The target is a glyoxalase/bleomycin resistance protein/dioxygenase superfamily protein from Bacteroidota.

Target sequence: MTFRYARHTTDLKRIEKFYTEIVGLQKLGSFEAHEEYDGIFLGIPGLDWHLEFTVSPEKPHSKFDEDDILVFYKDSPAELASMRSIIERHHIPFETPKNPYWSRYGLMISDPDGYKIMFALKHQS

Starting nanobody, numbered sequentially along the chain: QVQLVESGGGLVQAGDSLRVSCAGSGFTSDIDAIGWFRQAPGKEREFVASIDKEDELYYADSVRGRFTISRDNAESMMYLQMNSLKPEDTAVYYCAAISLDPDLPGPDGLYVYWGQGTQVTVSS

Structure prediction before any mutation:
């Protein structure tokens, strides 16, 4: 099954920078002026999922809840430690998850639009 | 306290092999993973390889198939065997120990102990 998460935003360059430099995704493609939308695709080459971000003449109207989270699982403690180092070097503040399930071994931050991003280990209880 | 000392760095030519070693003290039941990171000039430190407490091995894609991590618990040693070296592998290689404290939230429960680093230079 192929999965796409699509989201409206205001600044594709700012979003691209965050998801490539912090989250470690790659730009898989882009488009311009498709029905007045510009967009980018971000993901990992060869995987069956990706994120899509778009801009249009109309500003986003979306709202989100503190429990609306994108979770990126790391395979090992060393890779999670690497993620913490990246976040700290970019001076991005860590946040406390509202749902206590995520409080152990999880690193939560916000993306440029305020959406919650979590980095966690696969075997979190 | 956990202390880590790397050795075995040097200058080699592309295609050569090199083994770096990490001597540790204080490797006790509180360590959840041990591994290697590297930092090239002008770049950020990056993950290379690790062994977790269940002896599972993890490698960065850039080194998979060329590098082998191993350890000798009786001697408190960890090794990184680097084969088919490329100029892109030139970096300071750091030994690291990672500890997870389940009683602390988020980043506060994630500790990394670093060695001093050993220089590996691969000439073309």
């Amino acid at each position: 099954m192929t999965f796409r998460y699509a989201r409206h935003t205001t600044d594709l360059k700012r979003i691209e920078k965050f998801y490539t430099e912090i989250v470690g995704l790659q730009k898989l493609g882009s488009f311009e002026a498709h029905e007045e939308y510009d967009g980018i695709f971000l993901g990992i080459p060869g995987l069956d999922w990706h994120l899509e971000f778009t801009v249009s003449p109309e500003k986003p109207h979306s709202k989100f809840d503190e429990d609306d989270i994108l979770v990126f699982y790391k395979d090992s403690p060393a890779e999670l430690a690497s993620m913490r180092s990246i976040i700290e070097r970019h001076h991005i503040p860590f946040e406390t998850p509202k749902n206590p399930y995520w409080s152990r071994y999880g690193l939560m931050i916000s993306d440029p639009d305020g959406y919650k991003i979590m980095f966690a280990l696969k075997h979190q209880s | 306290q956990v202390q880590l000392v790397e050795s075995g760095g040097g200058l080699v030519q592309a295609g050569d092999s090199l083994r770096v070693s990490c001597a540790g003290s204080g490797f006790t039941s509180d360590i959840d993973a041990i591994g290697w990171f590297r930092q090239a000039p002008g770049k950020e430190r990056e993950f290379v390889a690790s062994i977790d407490k269940e002896d599972e091995l993890y490698y960065a894609d850039s080194v998979r198939g060329r590098f082998t991590i191993s350890r000798d618990n009786a001697e408190s040693m960890m090794y990184l065997q680097m084969n088919s070296l490329k100029p892109e592998d030139t970096a300071v290689y750091y030994c690291a120990a990672i500890s997870l404290d389940p009683d602390l939230p988020g980043p506060d429960g994630l500790y990394v102990y670093w060695g001093q680093g050993t220089q590996v230079t691969v000439s073309s």

Every structure and binding outcome here is a prediction from a modeled interface, not a measurement.

## Variant 1: Y58E/L100S

Per the model, Y58E/L100S severely impairs recognition relative to the parent, the best design so far. In the parent, binder Y58 in CDR2 rests against target D75 and S76, and L100 in CDR3 against target P77 and Y105. The variant cannot be placed reliably. Lost nonpolar surface or a new negative charge near target D75 could be responsible.

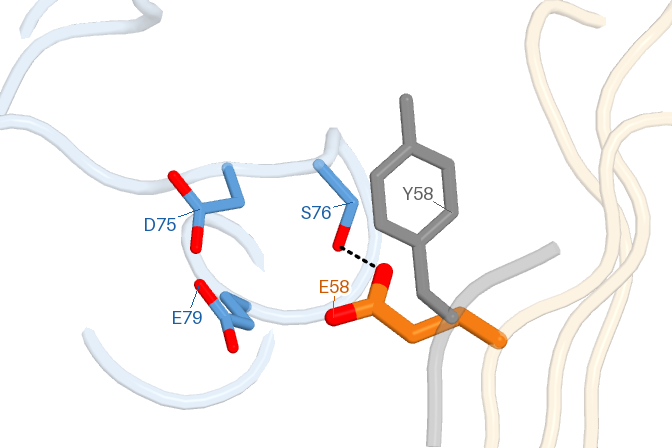
Y58E near target D75, S76 and E79, with the old side chain gray, the new one orange and target residues blue. Throughout, dashed lines are the polar contacts of just the one model drawn; the text counts only contacts that most of the models share.

## Variant 2: I98G/V112I

For the I98G/V112I variant, predicted affinity declines sharply. In the parent's CDR3, I98 covers target P77 and A78, while V112 only grazes target A81. No dependable bound structure emerges. Removing the isoleucine side chain is the likelier cause, although the mutations are not separated.

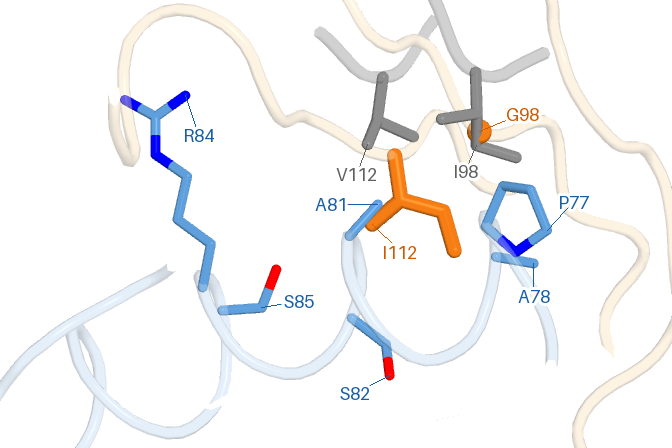
I98G and V112I near target P77, A78 and A81.

## Variant 3: Y58S

Engineered into the parent, Y58S loosens predicted binding. The tyrosine ring lies against target D75 and S76, whereas serine only brushes these and E79. Hydrogen bonds from the backbone of binder G106 and P107 to target S103 and R84 also disappear, suggesting that the effect reaches CDR3.

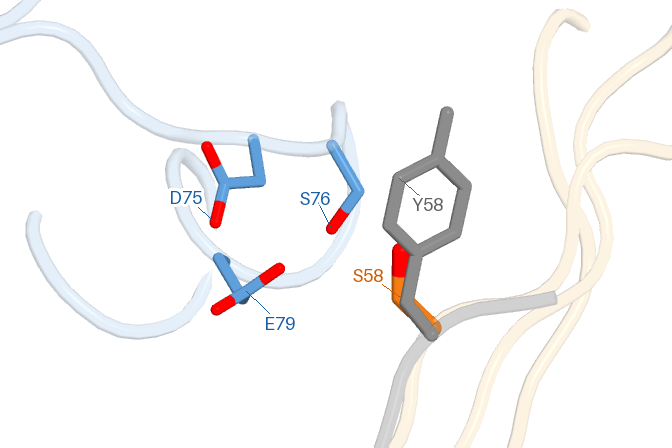
Y58S near target D75, S76 and E79.

## Variant 4: I98T

The predicted outcome for I98T is a large loss. Threonine keeps the contact with target P77 but gives up A78. It branches like isoleucine but is shorter and polar, so this end of the target helix appears to need a larger hydrocarbon partner.

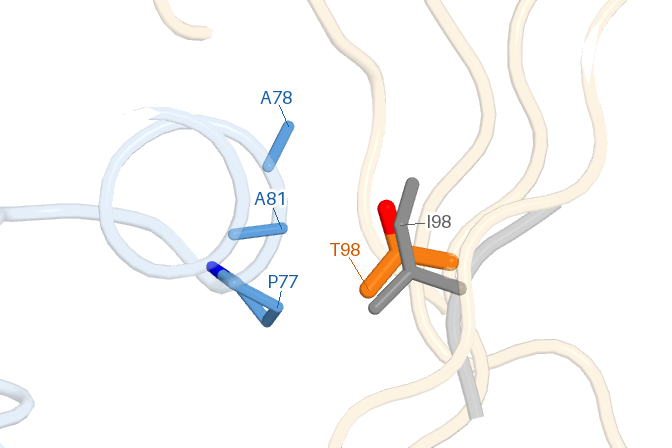
I98T near target P77, A78 and A81.

## Variant 5: E56R

Per the model, E56R impairs recognition. E56 in CDR2 has no lasting contact, and arginine merely skims target S125. The CDR3 contacts rearrange: binder D108 gains a salt bridge to target R84 and meets Y105 and L107, while binder P102 leaves target Y105 and the G106 and P107 hydrogen bonds vanish. The exchange appears unfavorable.

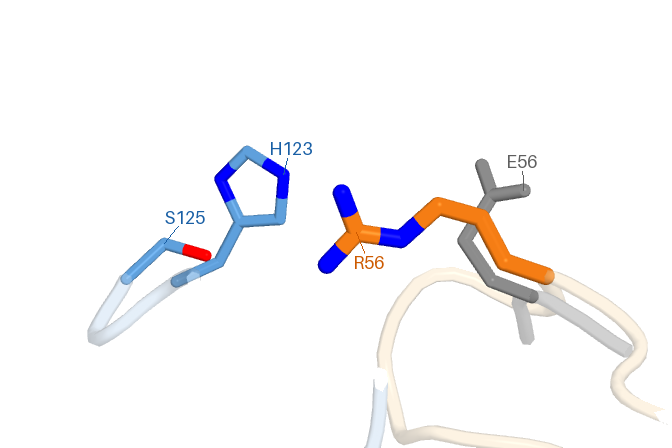
E56R near target H123 and S125.

## Variant 6: P102D/L110M

For P102D/L110M, computed affinity holds roughly steady. In CDR3, D102 replaces proline's packing against target Y105 with a hydrogen bond. Methionine, also hydrophobic, keeps leucine's contacts with target L80, A81 and R84, including the backbone hydrogen bond to R84. The parent is retained.

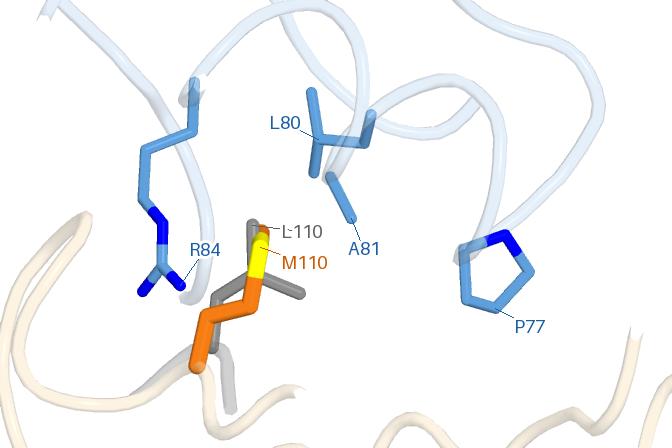
L110M near target L80, A81 and R84.

## Variant 7: D55G/Y111K

Together, D55G and Y111K leave predicted binding about the same. CDR2 position 55 has no consistent contact with either residue, and CDR3 position 111 only grazes target R84. A new hydrogen bond from framework E44 to target H90 brings no evident benefit, and neither mutation is kept.

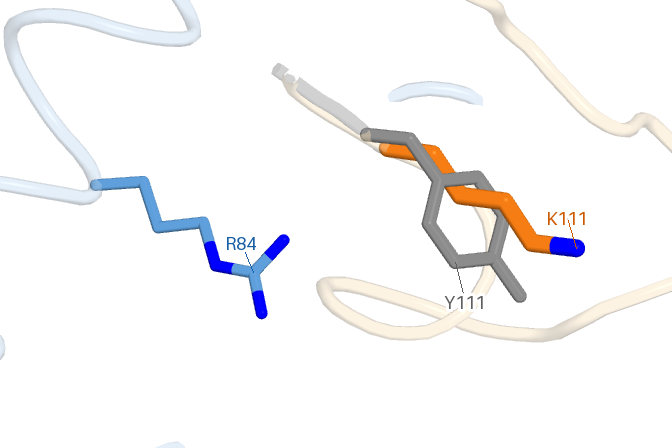
Y111K near target R84.

## Variant 8: L110I

The predicted outcome for L110I is a gain. Isoleucine keeps the contacts with target L80, A81 and R84 and also reaches target L107. Binder D32, I98 and P105 newly meet target P77, A81 and S103, respectively. Moving the side-chain branch closer to the backbone may seat the loop more snugly between helix and strand. This variant becomes the parent.

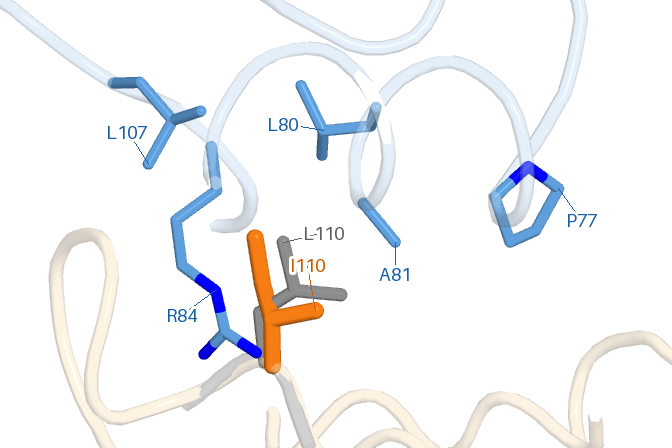
L110I near target L80, A81, R84 and L107.

## Variant 9: E56R

Per the model, E56R probably leaves recognition intact in the I110 parent. Arginine now lies against target H123, where glutamate makes no stable contact. The CDR3 rearrangement of variant 5 does not recur, but the added contact seems worth little, and the parent stands.

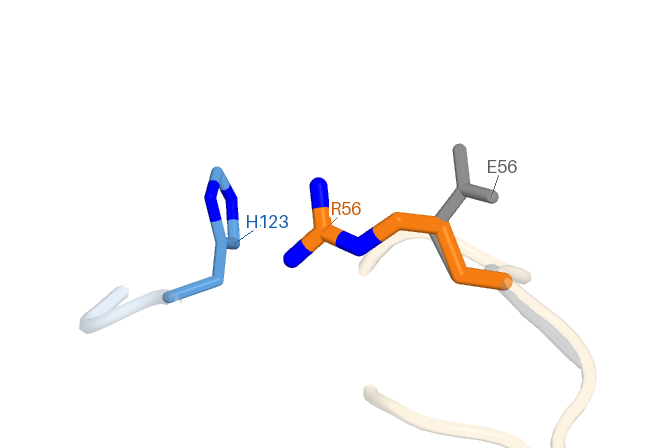
E56R near target H123.

## Variant 10: Y58S/L104V

For Y58S/L104V, predicted affinity improves. Serine trades the ring's packing against target D75 and S76 for a hydrogen bond to target E79, whose carboxylate suits a hydroxyl donor. CDR3 position 104 stays clear of the target. Since Y58S alone is unfavorable in variant 3, the difference may depend on I110, V104 or both. Both mutations are carried forward.

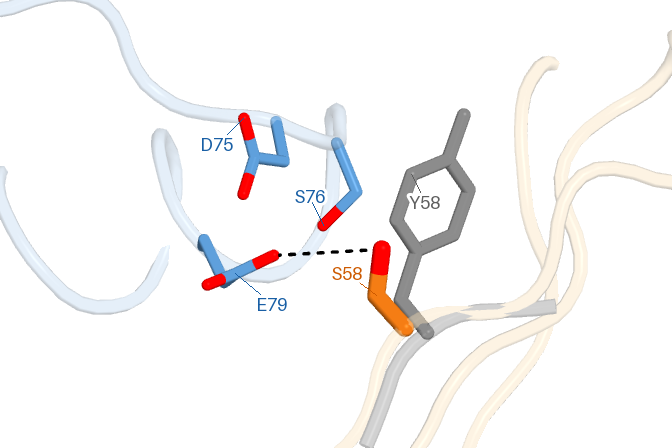
Y58S near target D75, S76 and E79.

## Variant 11: E56R/G109L

Added to the parent, E56R/G109L tightens predicted binding. R56 again meets target H123. In CDR3, leucine lies against target Y105 and G106, which glycine does not engage. Binder D103 gains a salt bridge to target R104, while binder P105 and P107 release target S103 and L107. The earlier E56R results point toward leucine as the source of the gain, though it is never tested alone. Both mutations join the parent.

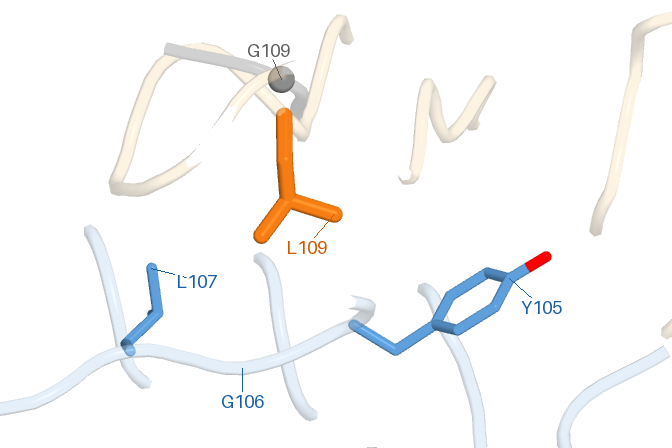
G109L near target Y105, G106 and L107.

## Variant 12: I98D/I110V

The predicted outcome for I98D/I110V is a heavy loss. The parent's I98 covers target P77 and A78, and I110 spans target L80, A81, R84 and L107. The variant's binding mode is uncertain, but placing a charge against the first patch while shortening the side chain at the second plausibly weakens both.

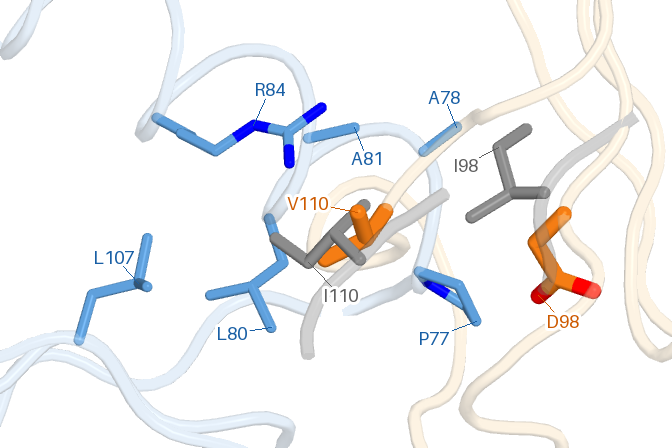
I98D and I110V, overlaid on the parent's pose, near target P77, A78, L80, A81, R84 and L107.

## Variant 13: S50Q/I110V

Per the model, S50Q/I110V severely impairs recognition. In CDR2, glutamine exchanges serine's hydrogen bond to target S76 for packing against S76 and A78 and a bond to the A78 backbone. Valine retains target A81 and R84 but loses L80 and L107. Binder D32, R56 and S58 also lose their contacts. Valine may be too short, glutamine too bulky, or both.

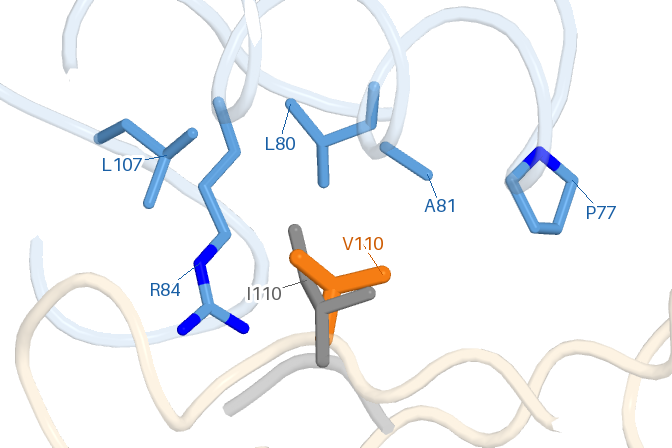
I110V near target L80, A81, R84 and L107.

## Variant 14: S58Y/P102T

For S58Y/P102T, computed affinity declines. Tyrosine regains target D75 and S76 and bonds to the D75 backbone, but forfeits the hydrogen bond to E79. Proline lies against target R104 and Y105, whereas threonine only brushes R104. Binder P107 recovers target L107, but D32 leaves target P77, and L100 and L109 leave target Y105. Uncovering that ring may contribute, though neither mutation is isolated.

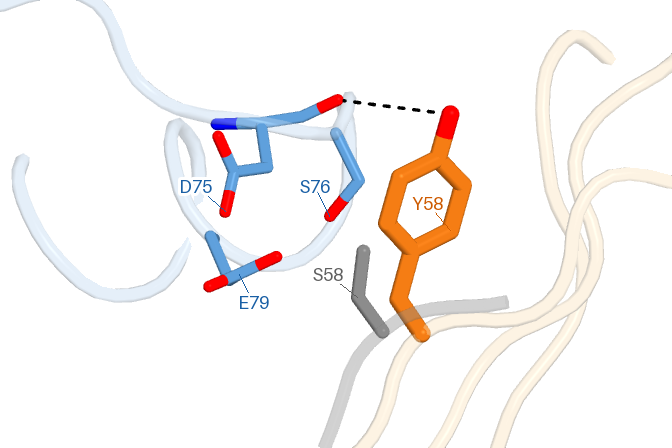
S58Y near target D75, S76 and E79.

## Variant 15: I110L

Engineered into the parent, the I110L reversion loosens predicted binding. Leucine keeps target L80, A81 and R84 but misses L107, while binder D32 and L109 lose target P77 and Y105. This mirrors variant 8 and suggests that shape matters here, since the two side chains are isomers.

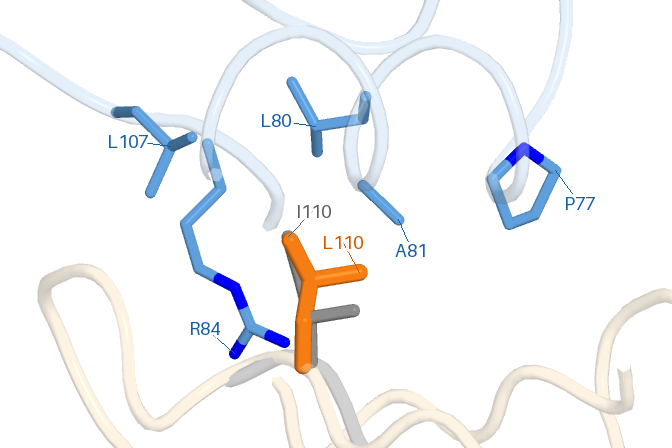
I110L near target L80, A81, R84 and L107.

## Variant 16: K53F/I98L

The predicted outcome for K53F/I98L is a large loss. In CDR2, phenylalanine gives up lysine's hydrogen bond to target S125 and finds no replacement. Leucine still covers target P77 and A78, yet binder D32 loses P77 and I110 loses target L107. Either the missing bond or the altered branching could be responsible.

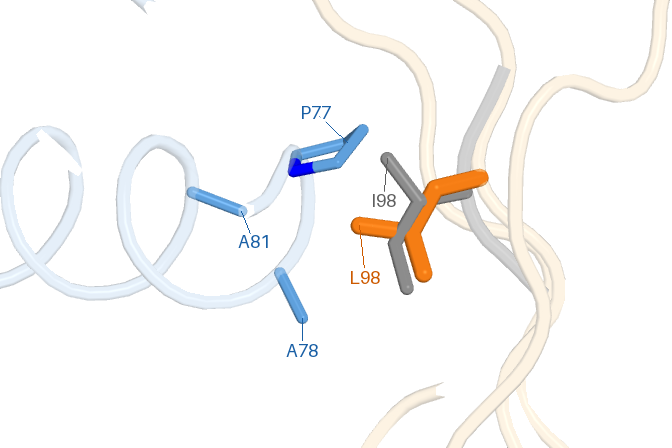
I98L near target P77, A78 and A81.

## Variant 17: G106R

Per the model, G106R severely impairs recognition. Binder G106 in CDR3 only skims target G106 and L107. Arginine lies against target P97, S103 and G106 and hydrogen-bonds to the backbone of target W102, S103 and G106, while binder L109 loses target G106. The added contacts do not explain the result; glycine may permit a loop shape that arginine strains.

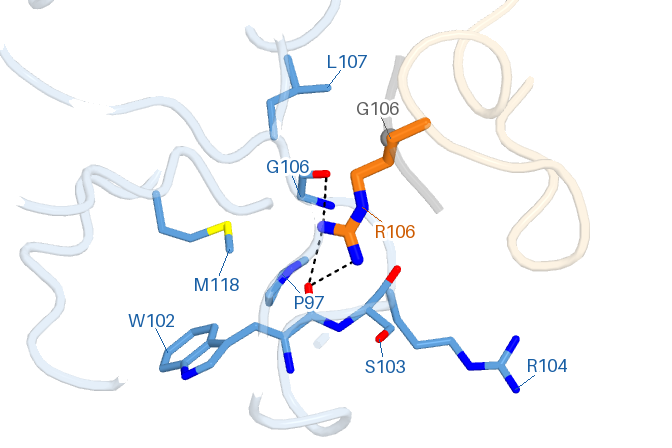
G106R near target P97, W102, S103 and G106.

## The resulting design

The best design is variant 11, which carries E56R/Y58S/L104V/G109L/L110I. Its modeled interface is confident, and its predicted binding is far better than that of the starting nanobody.

Final sequence: QVQLVESGGGLVQAGDSLRVSCAGSGFTSDIDAIGWFRQAPGKEREFVASIDKEDRLSYADSVRGRFTISRDNAESMMYLQMNSLKPEDTAVYYCAAISLDPDVPGPDLIYVYWGQGTQVTVSS

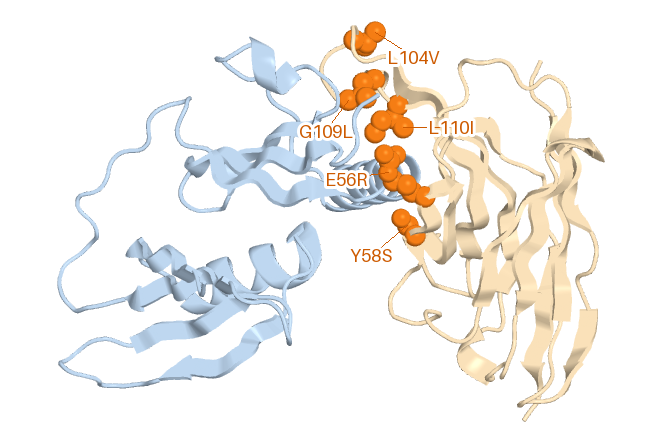
The final complex, with the target pale blue, the binder pale orange and side chains that differ from the start as orange spheres.

## What the target wants

The predictions favor hydrophobic cover along the target helix from P77 to R84. Binder I98 covers target P77 and A78, supported by D32, A33 and framework F37 and F47. Isoleucine is preferred at binder position 110, where it reaches from the helix to target L107. The backbones of binder P107 and I110 hydrogen-bond to target R84.

Around target Y105, the best model places nonpolar side chains at binder positions 100, 102 and 109, with a salt bridge from binder D103 to target R104 alongside. CDR2 supplies a polar rim: S50, K53 and S58 bond to target S76, S125 and E79, respectively. Serine at 58 is favored only in the company of I110 and V104, and R56 shows no benefit alone.

The predictions argue against small or polar residues at binder position 98, leucine or probably valine at 110, and arginine in place of binder G106. Added contacts help only when they appear compatible with the existing fit of CDR3.